A nanobody against a fungal cupin

The starting design is a nanobody modelled against a mostly loop-built surface of a cupin 2 conserved barrel domain-containing protein from Onygenales.

Target: MSTQPAQRYITTHNSTGASVFDTTIPTTVPEIEFPGGQATLTVDYATEGFPTSLSDNRDIEIYKKHLATPPGIVLENGTVMRRVALKPGWTSPMYRTMSIDIGVIVDGSVELVLDSGESRLLNRGDVFVQRATMHKWRNASSTEPVTILGFIQPCAPLEVAGKLLEEEHPA

Starting nanobody: EVQLVESGGGLVQPGGSLTLSCAASGFTFSRYDYAWYRQAPGKKRELVAHIDIDGTIDYMDSVKGRFTISRDNAKNSVYLQMNSLRAEDTAVYYCAAFRVFDGPYSWGQGTLVTVSS

The predicted pose of the binder on its target:
């Protein structure tokens, strides 16, 4: 894993309407360490509402609040862009969020394991779309971390096999 | 609405004690892990203590033996007992609710602890 933190750039408009880079938010994103030290998280952006309001930098101001007080994986009525780095050899618990999760493996490789027993090894550059599915992440490498970038939006209520799905976390 | 509300911060002399409390509402308390983080001016927010749904506890090295985290599912509350306080413990302390692997689900607004003579 690179020791240099990834940068996140935000564009905006200046007083004459030209496109420029925002300088009010640092390009390095604060890392949040998970308990147990097995993973780290950055929240690289977050928006509220659809369509997203950009007027008067409203989205930037909303994101500044989320920087100070990070949201959970699913932001009600919004989108979270987050990056998670998993240490070598770690396996997450099996869990579900009521969301559509769209993402990519940035570095390393990871197994996406579903509650059916099906699994896929995702390599750098592979993308995934998770549709409120019960899953876990397994980094089977003994030496290499994996970095996953995801965009998470809440989903409407979903019934499958006669059952209304809910968020699930390990017992 | 989901809320975590910290209390119990204040000014205390070195060697003193404080108990921080975190009252939770708007979600099923017993289904979450809880952690205390702290942030001093100009420093990163750091993990201080964590307690999972099964009661398994972890501490940062510098507070082991001095701080105790606990949870009371009946009162929807998390506590941090801080003993033998030192000047370096001065920070704003934040309670966080975690769902395993989700990361922080919710944070409180923080409570200030100042340790000075």
């Amino acid at each position: 894993m690179s020791t240099q933190p990834a940068q996140r750039y935000i564009t905006t408009h200046n007083s004459t309407g030209a496109s420029v880079f925002d300088t009010t938010i640092p390009t390095t994103v604060p890392e949040i360490e998970f308990p147990g030290g097995q993973a780290t998280l950055t929240v690289d952006y977050a928006t509220e509402g659809f369509p997203t309001s950009l007027s008067d930098n409203r989205d930037i101001e909303i994101y500044k609040k989320h920087l100070a007080t990070p949201p959970g994986i699913v932001l009600e009525n919004g989108t979270v862009m987050r990056r998670v780095a998993l240490k070598p050899g770690w396996t997450s618990p099996m869990y579900r969020t009521m969301s559509i999760d769209i993402g990519v493996i940035v570095d390393g490789s990871v197994e996406l394991v579903l509650d059916s027993g099906e699994s896929r090894l995702l390599n750098r550059g592979d993308v995934f779309v998770q549709r409120a599915t019960m899953h876990k992440w397994r980094n089977a490498s003994s030496t290499e971390p994996v970095t996953i970038l995801g965009f998470i939006q809440p989903c409407a209520p979903l019934e499958v096999a006669g059952k209304l799905l809910e968020e699930e976390h390990p017992a | 609405e989901v809320q975590l509300v910290e209390s119990g911060g204040g000014l205390v002399q070195p060697g003193g004690s404080l108990t921080l409390s975190c009252a939770a509402s708007g979600f099923t308390f017993s289904r979450y892990d809880y952690a205390w983080y702290r942030q001093a001016p100009g420093k990163k927010r750091e993990l201080v203590a964590h307690i999972d749904i099964d009661g398994t506890i972890d501490y940062m090295d510098s507070v082991k033996g001095r701080f105790t985290i606990s949870r009371d599912n009946a009162k929807n509350s998390v506590y941090l007992q801080m003993n033998s306080l030192r000047a370096e413990d001065t920070a704003v302390y934040y309670c966080a609710a975690f769902r395993v692997f989700d990361g922080p689900y919710s944070w409180g607004q923080g409570t200030l602890v100042t340790v000075s003579s």

Numbering is sequential along each chain. The binder's CDR3 loop sets Phe101 among hydrophobic target residues, its Leu47, His50 and Phe98 gather around target Pro35, and its framework residues Tyr37, Arg45 and Trp107 hydrogen-bond to the target backbone. Every structure and outcome here is a computed prediction, with no experiment behind it.

What do F101W and Y105L do, when Phe101 lies among target Phe34, Trp90, Tyr95 and their neighbours, and Tyr105 grazes target Gly72? The pair is predicted to be tolerated, and the start remains the running best. Trp101 gains target Pro93 but loses Phe34, Val84, Leu86 and Trp137, while Leu105 makes a backbone hydrogen bond with Gly72. Gains and losses may cancel.

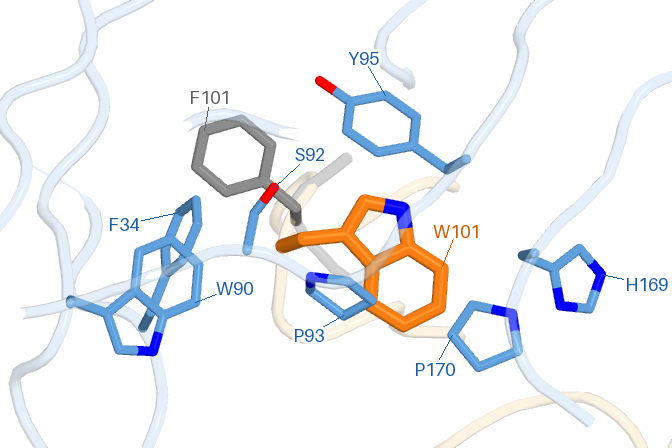
F101W near target Trp90, Pro93 and Tyr95, with the old side chain gray, the new orange and target residues blue. In every panel, a dashed line is a polar contact in that particular model; the text follows the consensus of the predictions, so the two can differ.

Binder Arg99 forms a salt bridge with target Glu167, and Gly103 brushes target Phe34 and Arg82. How do R99M and G103T fare? The mutant underperforms in silico and cannot be placed reliably. Lost charge or added bulk could be responsible.

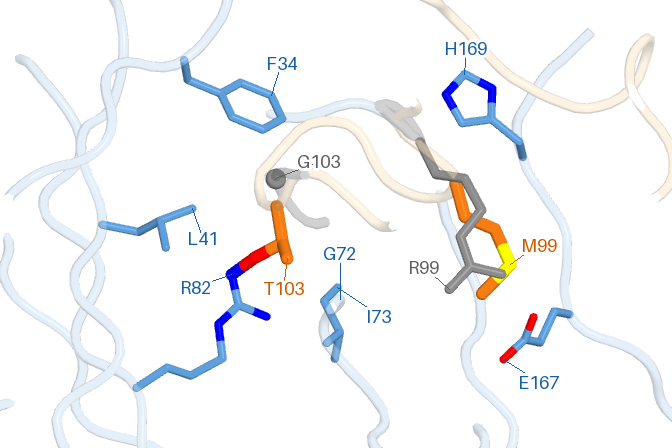
R99M and G103T with target Phe34, Arg82 and Glu167.

Suppose F101W, in that hydrophobic patch, comes with D102W, where the aspartate touches target Ile73 and makes a backbone hydrogen bond to Arg82? Predicted affinity is about the same. Trp102 keeps those contacts and adds target Phe34, Val84, Tyr95 and Trp137, so more packing need not bring an advantage.

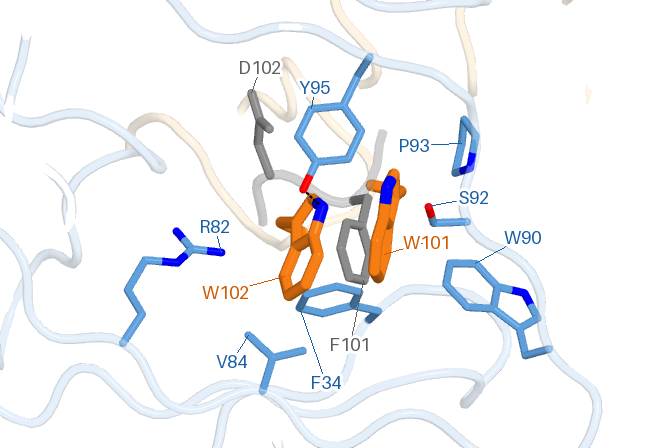
F101W and D102W beside target Phe34, Arg82 and Tyr95.

What about F98S and P104N, given that Phe98 rests on target Pro35 and Pro104 shares a backbone hydrogen bond with target Gly72? The modelled interface deteriorates. No dependable pose emerges, though losing a hydrophobic ring or proline's rigidity could matter.

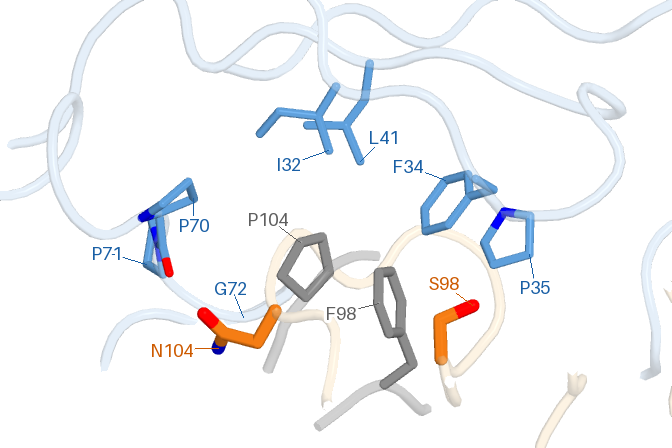
F98S and P104N with target Pro35 and Gly72.

Can R99H and G103N stand in for the arginine paired with target Glu167 and the glycine beside target Phe34? Together they are predicted to be damaging. The placement is uncertain, and again the two positions cannot be judged separately.

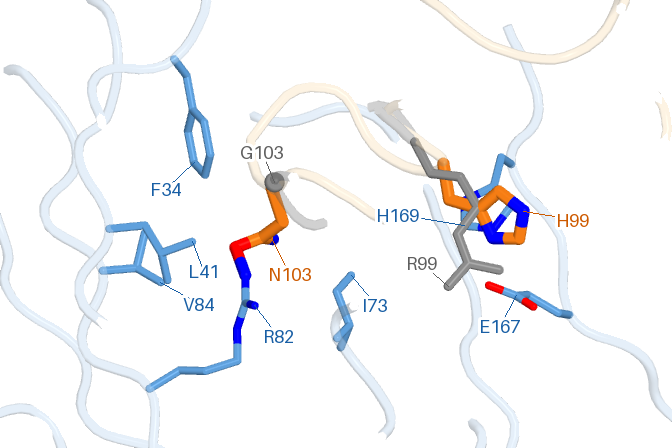
R99H and G103N near target Phe34, Glu167 and His169.

What if that arginine changes through R99N, while V100M replaces a valine touching target Pro93 and Pro170? The mutant draws level with the start, which stays the running best. Asn99 hydrogen-bonds to target His169, and Met100 meets target Pro35. The salt bridge appears dispensable here, turning suspicion toward the earlier Gly103 mutations.

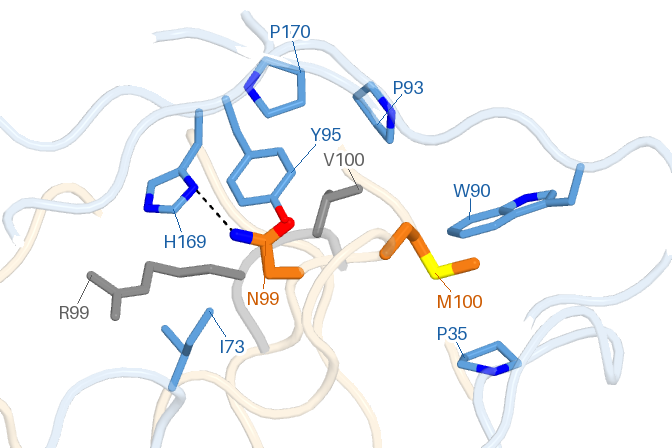
R99N and V100M with target Pro35, Pro93 and His169.

How does the binder take D102E and G103Y, which enlarge the aspartate on target Ile73 and the glycine near target Phe34? Predicted affinity is lower. Without a trustworthy pose, crowding by the tyrosine is only a guess.

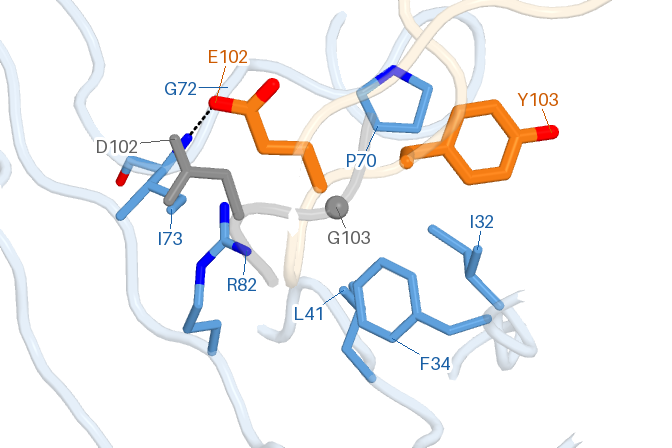
D102E and G103Y beside target Phe34, Ile73 and Arg82.

In CDR2, His50 leans on target Pro35, while Tyr105 in CDR3 hardly reaches target Gly72. What follows from H50Y and Y105H? The modelled interface improves, and this mutant becomes the running best. Tyr50 covers target Pro35 and Gly36, His105 lies against target Pro71 and Gly72, and Asp102 gains a hydrogen bond to target Ile73's backbone. Flat rings plausibly suit these proline-glycine stretches, though neither mutation can be credited alone.

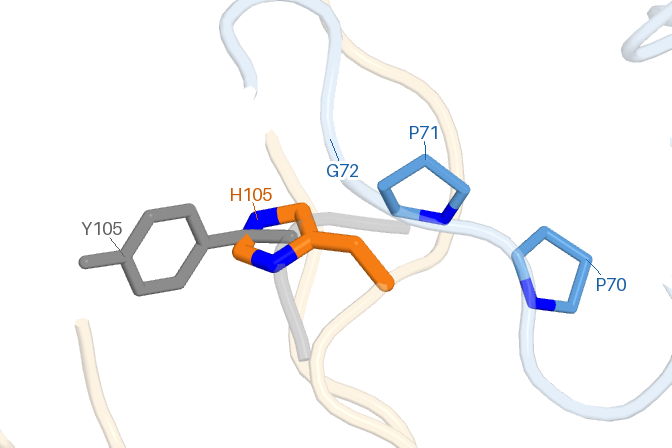
Y105H with target Pro70, Pro71 and Gly72.

Does F98L matter, when it removes an aromatic ring from target Pro35? It is predicted to be tolerated, but is not carried forward. Leu98 still touches the proline, suggesting that a nonaromatic hydrophobic side chain suffices.

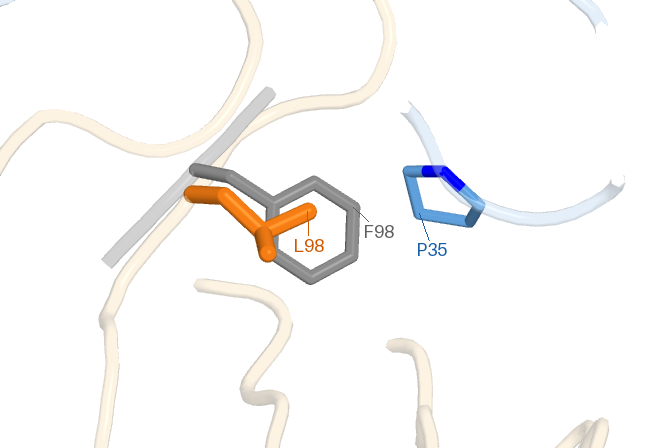
F98L beside target Pro35.

In the running best, Phe101 packs against just Tyr95 of the target. What does a hydroxyl, added by F101Y, change? The mutant outperforms in silico and takes over as the running best. Tyr101 keeps Tyr95 and reaches target His169, so a ring with a polar tip probably suits this partly polar spot.

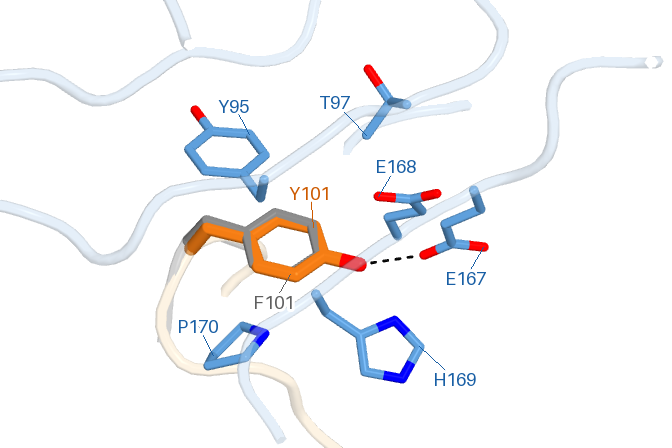
F101Y near target Tyr95, Glu167 and His169.

And G103S alone, a small addition where glycine skims target Phe34? Predicted affinity is far lower, and no reliable pose is found. This mutant isolates the position: the loop may need glycine's small size, or backbone angles that other residues adopt poorly.

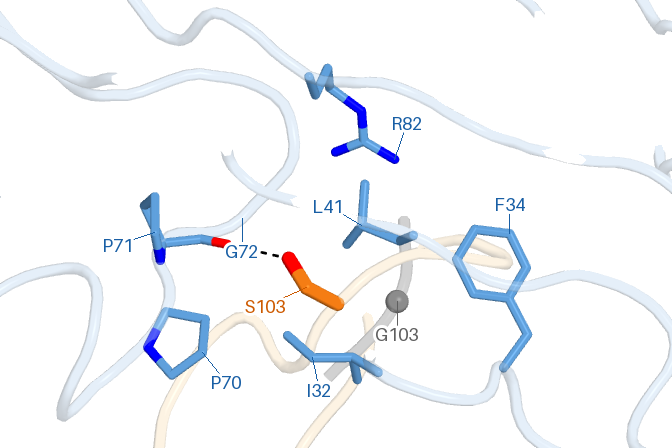
G103S with target Ile32, Phe34 and Leu41.

Binder Tyr101 touches target Tyr95 and His169, while Asp102 bonds to target Ile73 and now forms a salt bridge with Arg82. Where do Y101E and D102I lead? The modelled interface deteriorates sharply. The pose shifts, Glu101 makes only glancing contact, and Ile102 packs against the target without the aspartate's polar bonds. Both losses may contribute.

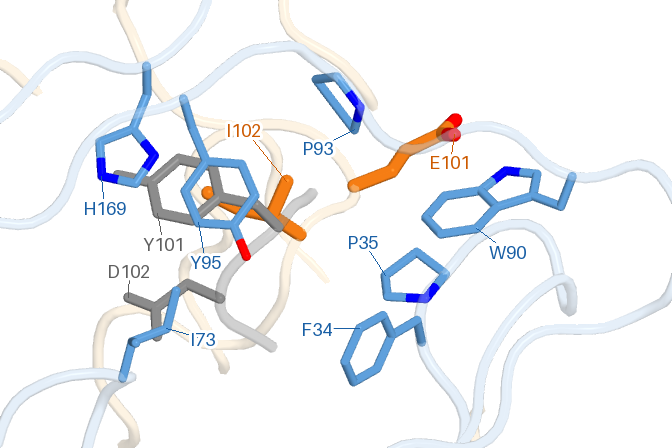
Y101E and D102I among target Ile73, Pro93 and Tyr95.

What happens with Y50E and G103I, replacing the ring on target Pro35 and Gly36 and the glycine by target Phe34? The pair is predicted to be severely damaging. Glu50 scarcely reaches its old partners. Ile103 contacts target Ile32, Phe34 and Leu41, but binder Tyr37 and Pro104 lose Ile32, and Asp102 loses its backbone bond to target Arg82. The added bulk seems to displace its neighbours.

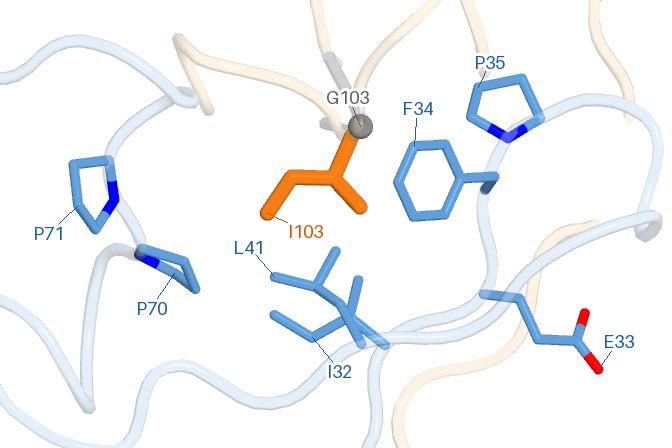
G103I beside target Ile32, Phe34 and Leu41.

With Asp102 held by target Ile73 and Arg82, and His105 on target Gly72, what should we expect of D102E and H105R? They are predicted to be advantageous, and both enter the running best. Arg105 forms a salt bridge with target Glu167. Glu102 keeps the hydrogen bonds, but loses the Arg82 salt bridge and sits near Glu167's like charge. The arginine may offset that repulsion.

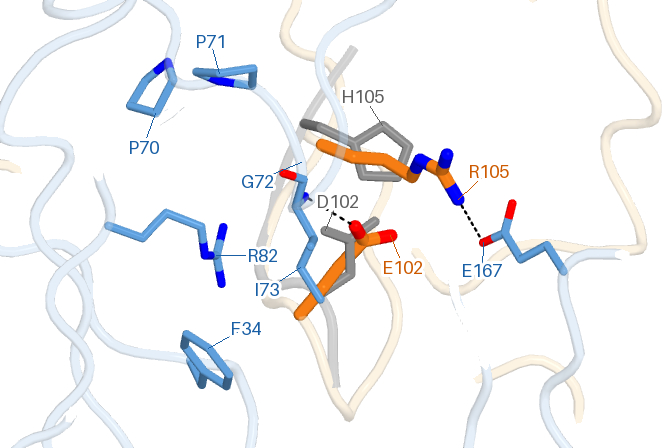
D102E and H105R with target Ile73, Arg82 and Glu167.

Now what if V100P replaces the valine on target Pro93, and E102D shortens the acid on target Ile73? Predicted affinity is essentially unchanged, and the running best stands. Pro100 still meets Pro93, and Asp102 retains the hydrogen bonds. Either acid seems to serve, hinting that Arg105 drove the previous gain.

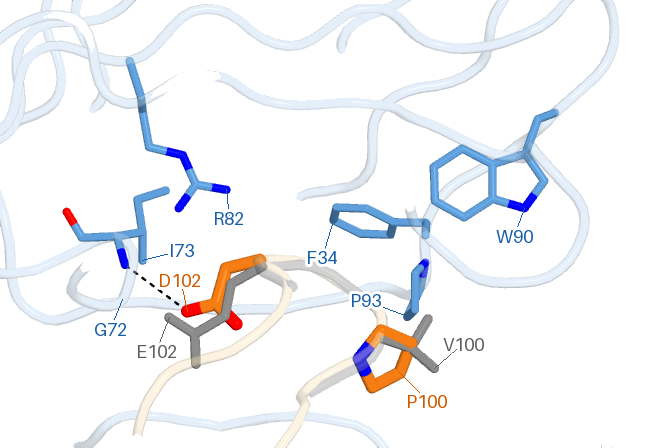
V100P and E102D near target Ile73, Arg82 and Pro93.

Binder Tyr101 now touches target Ile73, Pro93, Tyr95 and His169 and hydrogen-bonds to Glu167. What comes of Y101F with the same E102D? The mutant underperforms in silico by a wide margin. Phe101 settles back among target Phe34, Val84, Leu86 and Trp90, and the Glu167 bond disappears. Since E102D was tolerated alongside V100P, the missing hydroxyl is the likelier cause.

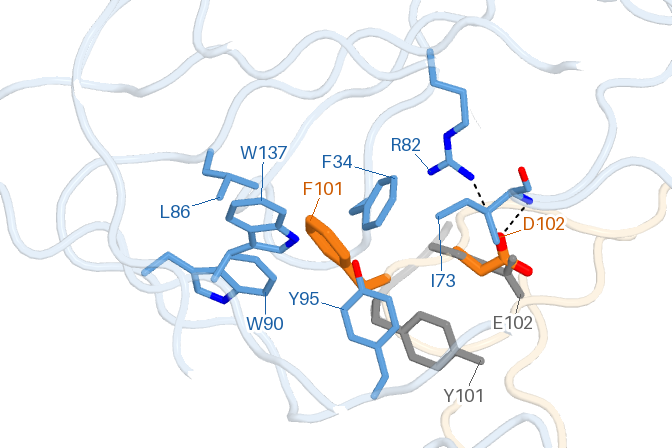
Y101F and E102D with target Phe34, Ile73, Trp90 and Tyr95.

The overall best carries H50Y, F101Y, D102E and Y105R relative to the start, which it far outperforms in silico, with a confidently modelled interface.

Final nanobody: EVQLVESGGGLVQPGGSLTLSCAASGFTFSRYDYAWYRQAPGKKRELVAYIDIDGTIDYMDSVKGRFTISRDNAKNSVYLQMNSLRAEDTAVYYCAAFRVYEGPRSWGQGTLVTVSS

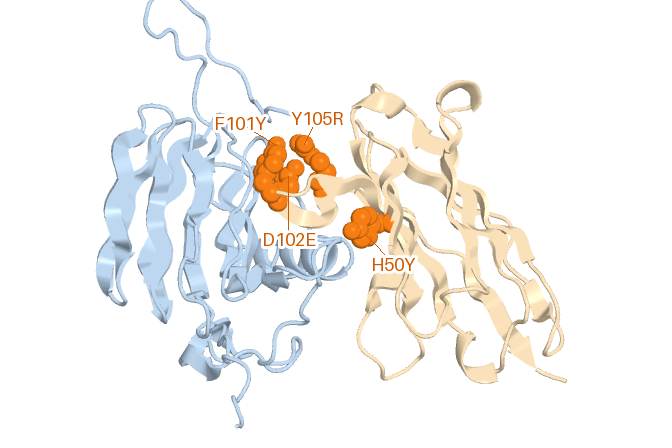
The whole final complex, target pale blue and binder pale orange, with side chains that differ from the start as orange spheres.

So what does this target want? The predictions favor tyrosine at binder position 101, with its ring on target Tyr95 and His169 and a hydrogen bond to Glu167, and glycine at 103. On the less direct evidence of paired mutations, they favor tyrosine at 50 over target Pro35 and Gly36, either acid at 102 against target Ile73's backbone, and arginine at 105 facing target Glu167. Position 98 accepts phenylalanine or leucine, and 99 and 100 allow some variation. Framework residues Tyr37, Arg45, Leu47 and Trp107 supply contacts but remain untested.

The predictions argue against adding a side chain at 103, stripping the hydroxyl from 101, or trading the rings at 50 and 101 for acids. Extra hydrophobic packing alone is no reason to expect a better design.